Biochemist: The target is a urease accessory protein from Actinomycetes, or possibly one domain of it.

Its sequence is: MHKLFEIVGHRSDDGVHDRLHDLEHRGLVVRLVLPTAELGRRRFRATGSDGQEYGVALDREAVLRDGSVLRLDADGAVVVEVEEPATLTLRATSREGAMQLGWHAGHLHWRVRMEDDLLVVLLDGPAADHLARIRPWLDRGAVEVVE

The starting minibinder, 74 residues long, is: RRSYTFSARPRSSSSNFSDEQYGLLFGLFFLLVQLAAEEGLSEEEFREEFEEMVEDFQEQHGVDLEVSPTYEAN

Modelled complex:
């Protein structure tokens, strides 16, 4: 059983992002897929995408979220992935809005699905934090929240 | 109607692919998704336009990218 004691970074961190993409290309990223209800736990066991067992024991200050990195070495990584994350659906109402929304989503390393004029954000934190990043475009109607 | 995800990274350990360029590429990709829906592009037509977009981006910015598009028809 592999043991993991700390969160060493997040998938969207500048240096972490590039290292994870390299490891993923080489097939060296293990995903721990967890339901949202499990994110509050600090001690648990999970089977990784490699079929091996991982024991997680985190400090009381640690907060797991989608994209939390539990190990990051030259030869491998372990990343938390949330099964069926909450979503925030956004619509671009113009080409300017679409470019700005896509740019922000990419620049901020959001997990998204794109469908026509919709960009669906797979949330790794509070929706309000995501909305705050695009507030100017929401305020002028270039981007809308879809019910 | 199709749902898309997208990622890109340098093919080698080049340091000239910035978060700003990644954001730009993501914006261009989202625009392409919208235009494909508006024009009714087939899956093959979309793939051709996507590959051309990536090739043009690589030439304009002097980068060599590994692109991993994933898309599904609904």
């Amino acid at each position: 059983m592999h043991k993991l004691f700390e969160i060493v970074g997040h998938r969207s961190d500048d240096g972490v992002h590039d290292r994870l993409h390299d490891l993923e290309h080489r097939g060296l990223v293990v995903r721990l897929v967890l339901p949202t209800a499990e994110l509050g736990r600090r001690r648990f066991r999970a089977t990784g995408s490699d079929g091996q067992e991982y024991g997680v024991a985190l400090d009381r200050e640690a907060v797991l979220r989608d994209g939390s990195v539990l190990r990051l070495d030259a030869d491998g990584a372990v990343v938390v992935e949330v099964e069926e994350p909450a979503t925030l659906t956004l619509r671009a109402t113009s080409r300017e809005g679409a470019m700005q929304l896509g740019w922000h989503a990419g620049h901020l390393h959001w997990r998204v699905r794109m469908e026509d004029d919709l960009l669906v954000v797979l949330l790794d934190g509070p929706a309000a934090d995501h909305l705050a990043r695009i507030r100017p475009w929401l305020d002028r109607g270039a981007v809308e929240v879809v019910e | 109607r199709r749902s898309y995800t997208f990622s890109a990274r340098p093919r080698s350990s080049s340091s000239n692919f910035s978060d700003e360029q990644y954001g730009l590429l993501f914006g261009l990709f989202f625009l392409l998704v919208q235009l494909a829906a508006e024009e009714g592009l087939s899956e093959e037509e979309f793939r051709e336009e996507f590959e051309e977009m990536v090739e043009d981006f690589q030439e304009q910015h002097g980068v060599d990218l590994e692109v991993s598009p994933t898309y599904e028809a609904n």

Where does it sit?

Structural biologist: Its first helix lies against the target's helical stretch from R95 to H107 and the strand around M114, while its first strand pairs with that target strand. Residues numbered above 74 are always the target's. All structures and outcomes here are computed, with no experimental confirmation.

Biochemist: The first round is R2S+Y4F. Binder R2 grazes target M114 and E115, while Y4 pairs backbones with M114 and rests against it. How does the bound state respond?

Structural biologist: It is predicted to be destabilised. F4 keeps both interactions and S2 pairs with the D116 backbone, but binder S3 loses E115. Neither substitution can be blamed alone.

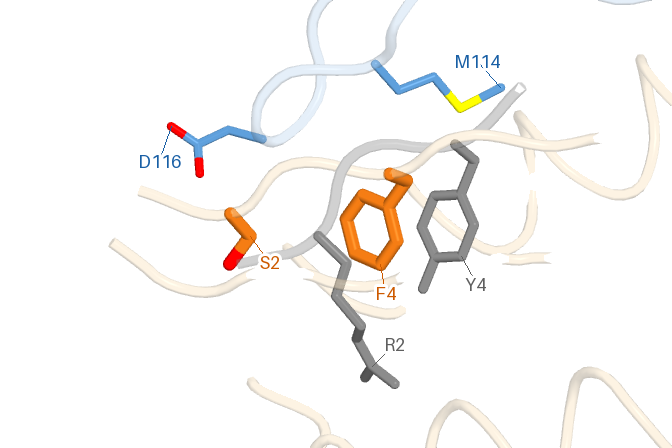
R2S+Y4F near target M114 and D116, with old side chains gray, new ones orange and target residues blue. Here and below, any dashes link polar atoms that lie close in one sampled model; a bond that most other predictions lack is treated as absent in the text.

Biochemist: Helix residue G23 lightly touches G102, W103, G106 and H107. Does G23L weaken the hold?

Structural biologist: Yes, the predicted hold is greatly reduced, and no reliable pose emerges. The helices probably approach too closely to admit leucine.

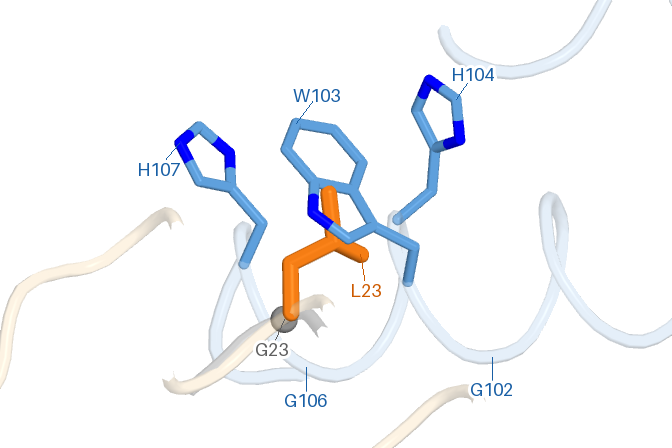
G23L overlaid on the earlier pose, beside target G102, W103, G106 and H107.

Biochemist: Binder F30 nestles among A98, L101, G102, M114 and D117 through L119. What is F30M likely to do to binding?

Structural biologist: Likely diminish it sharply. The binder cannot be placed confidently, suggesting that flexible methionine cannot replace a broad ring in this largely hydrophobic pocket.

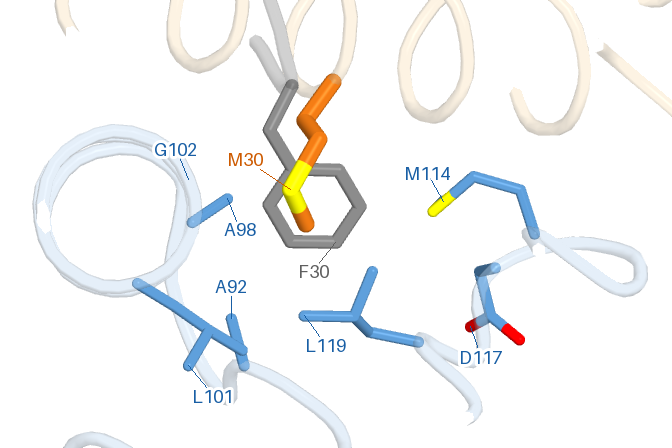
F30M among target A98, L101, M114 and L119.

Biochemist: On the binder's first strand, S3 touches and hydrogen-bonds to E115. How does S3R affect the bound state?

Structural biologist: It is essentially unaltered in the prediction, so serine stays. R3 forms a salt bridge with E115, perhaps offset by lost helix contacts with M114, D116 and D117.

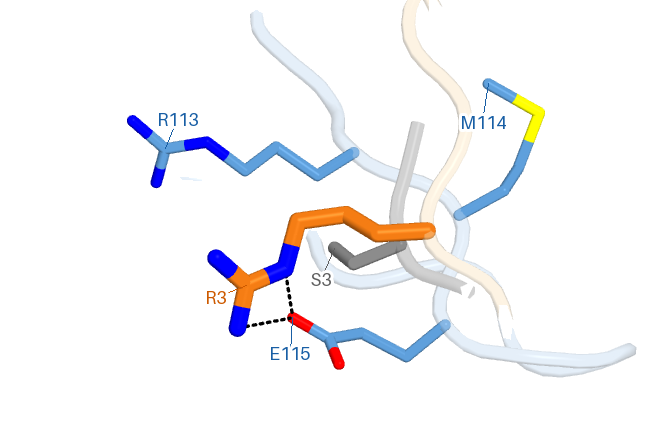
S3R beside target R113, M114 and E115.

Biochemist: Does R2Q+L28K loosen the hold? R2 skims the target strand, and helix residue L28 leans on M99.

Structural biologist: No, the modelled hold is about the same, and neither is kept. Q2 pairs with the D116 backbone, while K28 scarcely reaches M99. The effects may cancel, or both may be small.

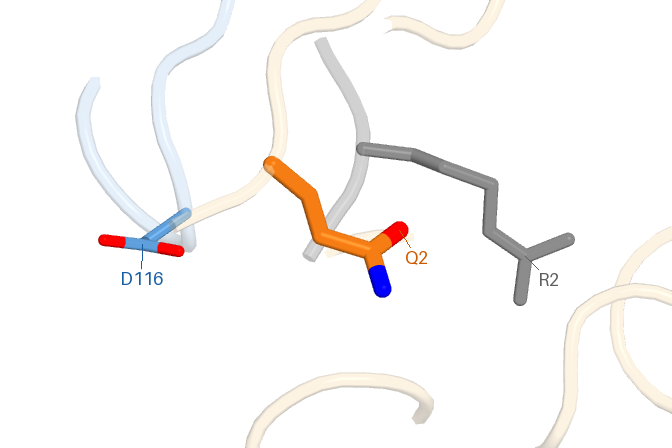
R2Q beside target D116.

Biochemist: What should G23R do, at the glycine facing G102 through H107?

Structural biologist: It is expected to diminish binding greatly, with no dependable pose. Arginine fails as leucine does, which points to size more than polarity.

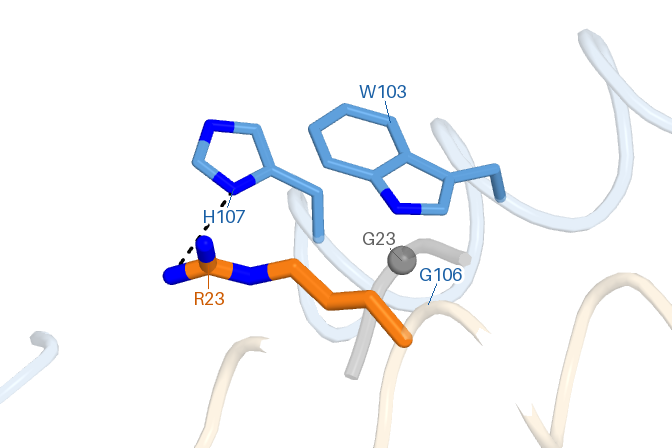
G23R facing target W103, G106 and H107.

Biochemist: Binder D19 hydrogen-bonds to H109 but sits near the target's like-charged D14. What is the impact of D19L?

Structural biologist: The predicted bound state is strongly destabilised, without a convincing placement. The polar link to H109 may be worth more than any relief from repulsion.

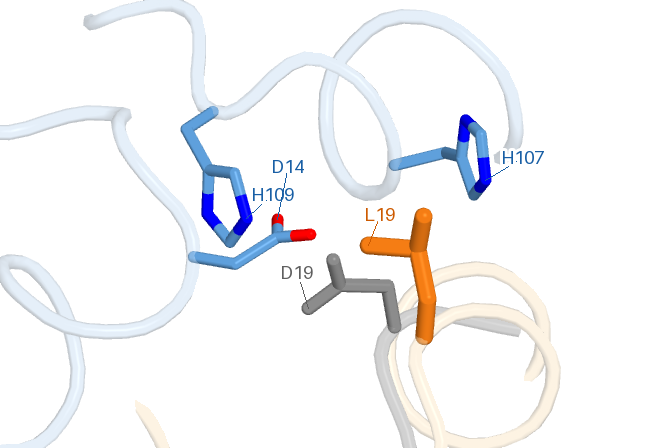
D19L overlaid on the earlier pose, near target D14, H107 and H109.

Biochemist: R9, on the binder's second strand, touches target H21 and H25. Does R9Y reduce the hold?

Structural biologist: No, the computed hold barely changes, and R9 stays. Tyrosine retains only target H21, suggesting that this contact patch is tolerant.

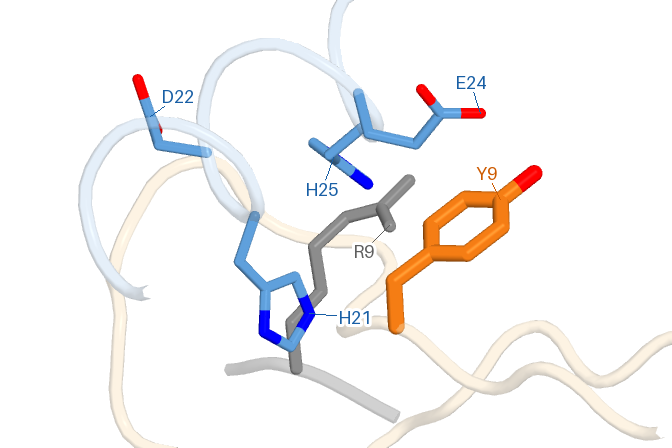
R9Y near target H21 and H25.

Biochemist: In the binder helix, L24 meets M99, and V33 meets M114 and D116. What is L24H+V33A likely to do?

Structural biologist: Likely diminish binding. H24 still meets M99, but A33 hardly reaches its partners, and S3 loses E115. Reduced packing at position 33 is plausible, though histidine could contribute.

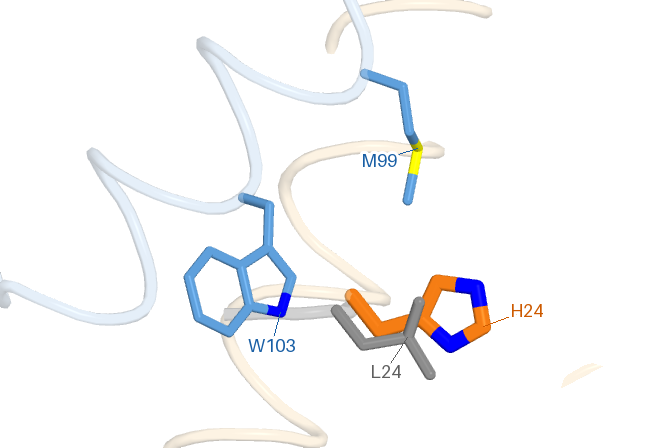
L24H beside target M99 and W103.

Biochemist: Binder L35 rests against R95. How does L35I change the bound state?

Structural biologist: It is predicted to be much the same, so leucine stays. Isoleucine also meets R95, presumably offering a similar nonpolar surface.

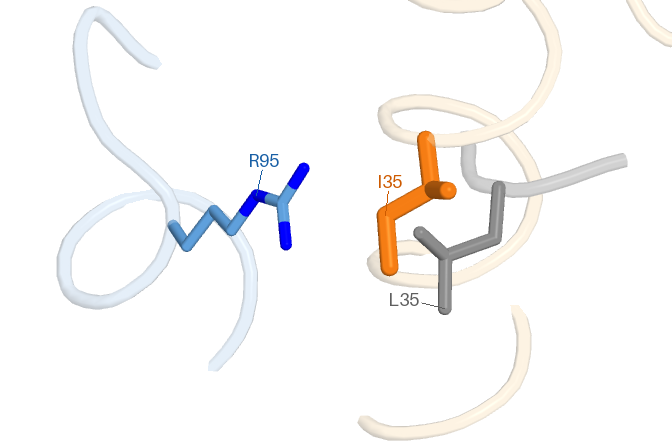
L35I beside target R95.

Biochemist: Helix residue F26 contacts G102, A105, G106, V112 and M114. Does F26M weaken the hold?

Structural biologist: No, the predicted hold becomes firmer, and F26M enters the working design. Methionine keeps all those partners except A105, and binder F30 now reaches A92. A slimmer, flexible chain may fit better between the target's helix and strand, letting F30 settle in.

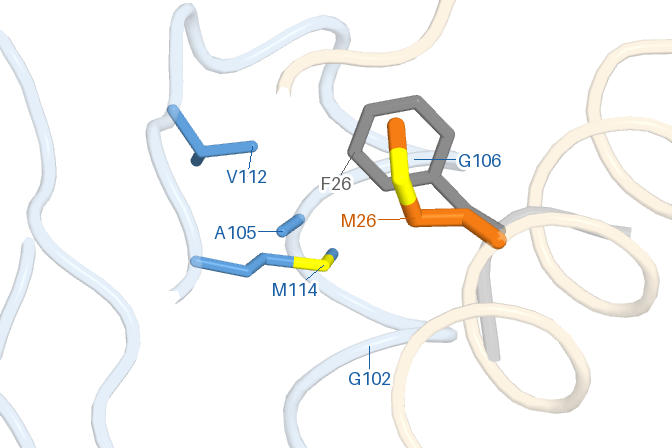
F26M among target G102, A105, G106, V112 and M114.

Biochemist: In that design, E20 lies against H107 and A37 against D116. What should E20Q+A37R do to binding?

Structural biologist: Likely diminish it greatly. Q20 makes a backbone hydrogen bond with W103 and R37 still meets D116, but binder Y4, F30 and L31 lose M114, A92 and M99 respectively. Either the lost charge or the added bulk might shift the binder.

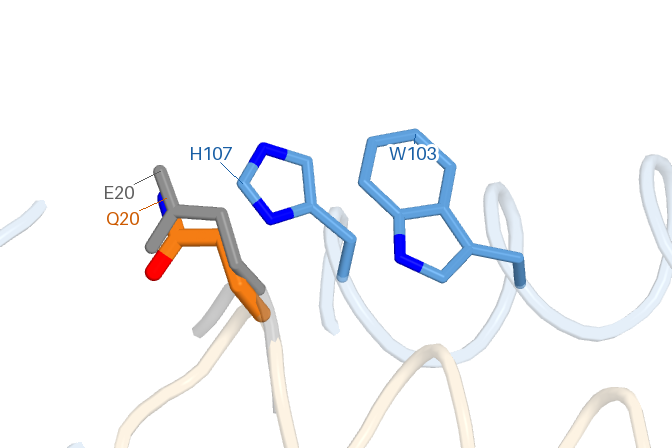
E20Q near target W103 and H107.

Biochemist: Binder E38 only brushes R95. How does E38L affect the bound state?

Structural biologist: It is destabilised in the prediction. Leucine finds no lasting partner and F30 loses A92, although binder E72 gains a salt bridge to R113. Glutamate may provide useful attraction to R95 even without close contact.

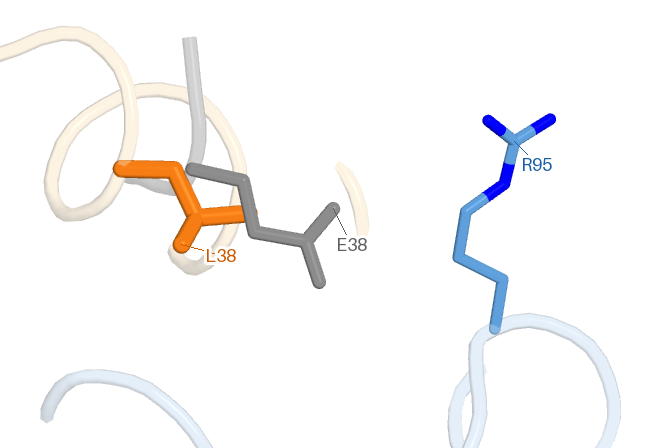
E38L near target R95.

Biochemist: Does V33K reduce the hold, given that valine sits against M114 and D116?

Structural biologist: Yes, the modelled hold drops sharply. Lysine only grazes D116 and leaves M114. As with alanine, the loss of compact nonpolar packing seems to matter, and the nearby acids apparently do not compensate.

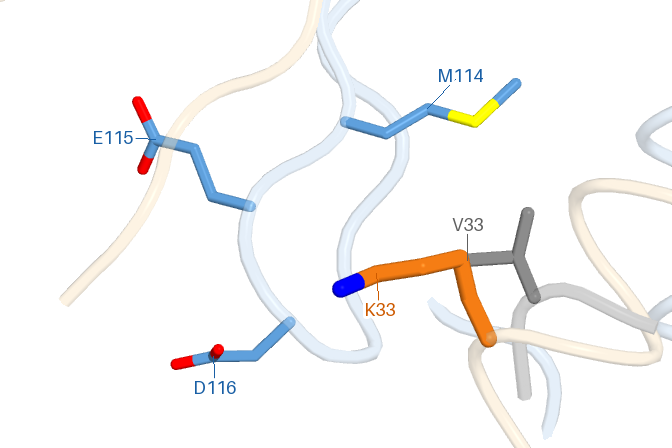
V33K beside target M114, E115 and D116.

Biochemist: E51, in the binder's second helix, has no persistent target contact. What is E51D likely to do?

Structural biologist: Likely nothing, and it is not kept. Aspartate preserves the charge and likewise stays off the interface.

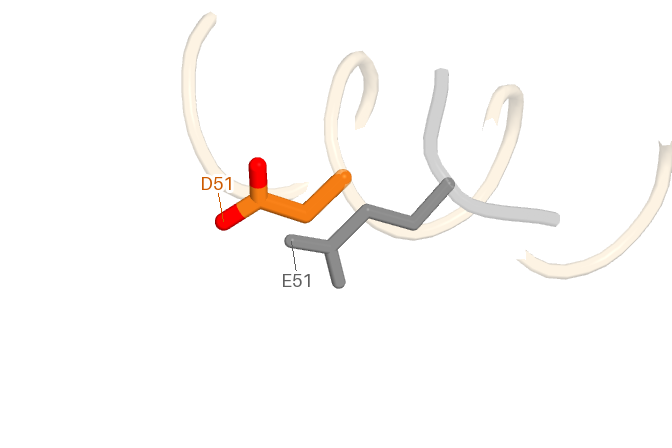
E51D, with no target residue close enough to show.

Biochemist: G23 skims the target helix, and M26 touches G102, G106, V112 and M114. How does the bound state respond to G23A+M26F?

Structural biologist: It is predicted to be severely destabilised, with no trustworthy pose. Phenylalanine gives a pose in the starting design, and this variant differs from that only by G23A, so even a methyl group appears too large.

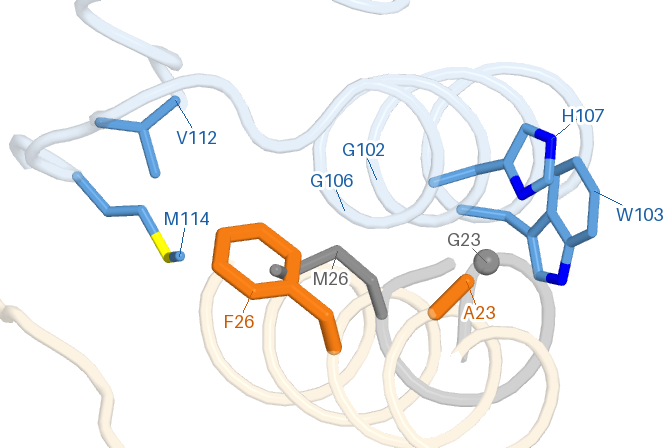
G23A+M26F near target G102, W103, G106, V112 and M114.

Biochemist: R2 brushes M114 and E115, and A37 touches D116. Does R2S+A37I loosen the hold?

Structural biologist: Yes, the predicted hold is reduced. S2 pairs with the D116 backbone and I37 reaches D116 and D117, but F30 loses A92 and L31 loses M99. Those losses also accompany A37R, hinting that bulk displaces the helix, though neither round isolates position 37.

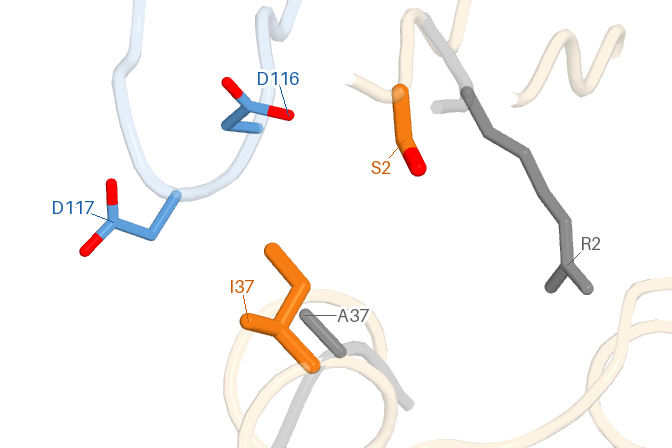
R2S+A37I beside target D116 and D117.

Biochemist: Binder Y22 covers G106, and F30 fills the pocket around L101. What is expected of Y22L+F30A?

Structural biologist: Likely much weaker binding, with no reliable placement. Alanine would leave the pocket largely empty, consistent with the F30M result, but the share due to Y22L is unknown.

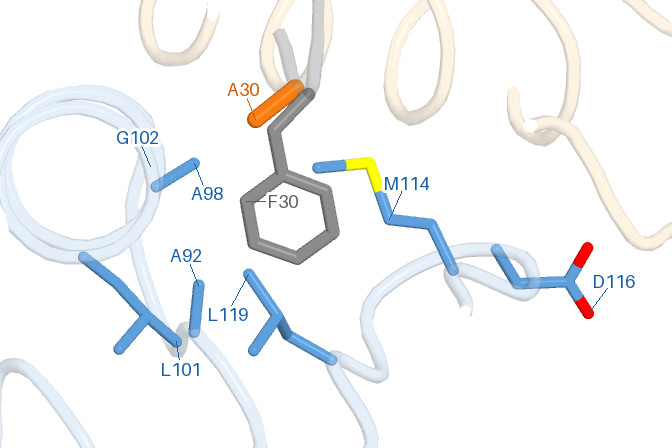
F30A overlaid on the earlier pose, among target A92, A98, L101, M114 and L119.

Biochemist: Binder R1 forms a salt bridge with E115, and E20 rests on H107. What does R1S+E20D do to the bound state?

Structural biologist: It is predicted to be stabilised, and both substitutions join the working design. S1 touches and hydrogen-bonds to E115. D20 hydrogen-bonds to H107 and makes a backbone hydrogen bond with W103, while binder D19 gains H107 and Y22 gains H109. The shorter acid may draw this end of the helix closer, but the credit cannot be divided.

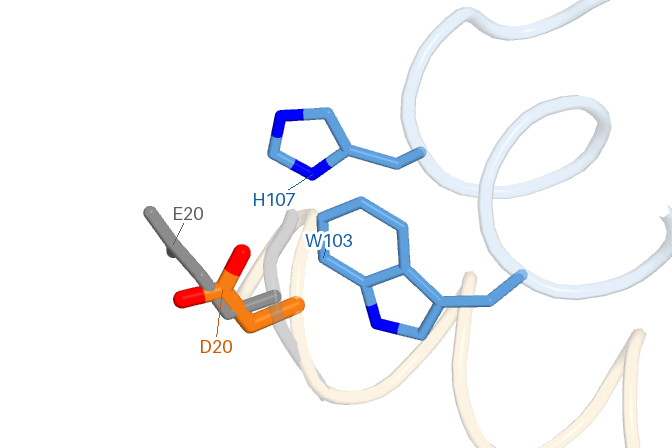
E20D beside target W103 and H107.

Biochemist: Which design comes out best overall?

Structural biologist: The one carrying R1S+E20D+F26M, with a confidently modelled interface and far better predicted binding than the start.

Its sequence is: SRSYTFSARPRSSSSNFSDDQYGLLMGLFFLLVQLAAEEGLSEEEFREEFEEMVEDFQEQHGVDLEVSPTYEAN

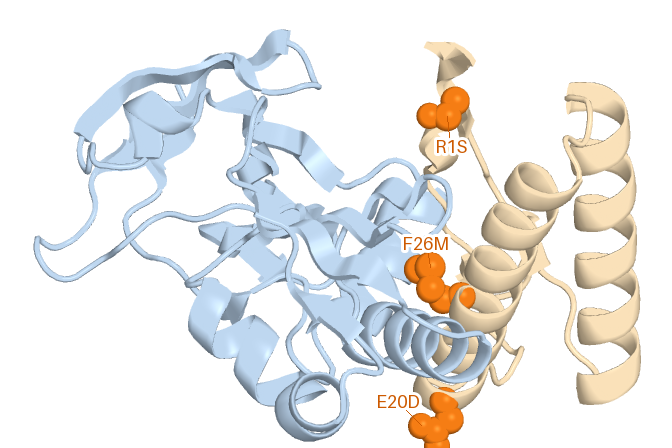
The final complex, with the target pale blue, the binder pale orange and the side chains changed by R1S+E20D+F26M as orange spheres.

Biochemist: So what does this target want from a binder?

Structural biologist: The predictions favor a closely seated helix. On the binder, that means glycine at 23 against the target helix, flexible methionine at 26, phenylalanine at 30 in the hydrophobic pocket, and compact valine at 33 against M114.

Around that core they favor acids: D19 toward H109, E38 toward R95, with which it forms a salt bridge in the final model, and D20 toward H107, supported only together with S1. Binder Y4 supplies backbone pairing with the target strand.

They disfavor larger residues at 23, losing the ring at 30, lysine at 33 and leucine in place of the acids at 19 or 38. Bulk at 37 is suspect, though less certainly. Extra peripheral hydrogen bonds or salt bridges do not reliably improve predicted binding, so the fit of the central helix comes first.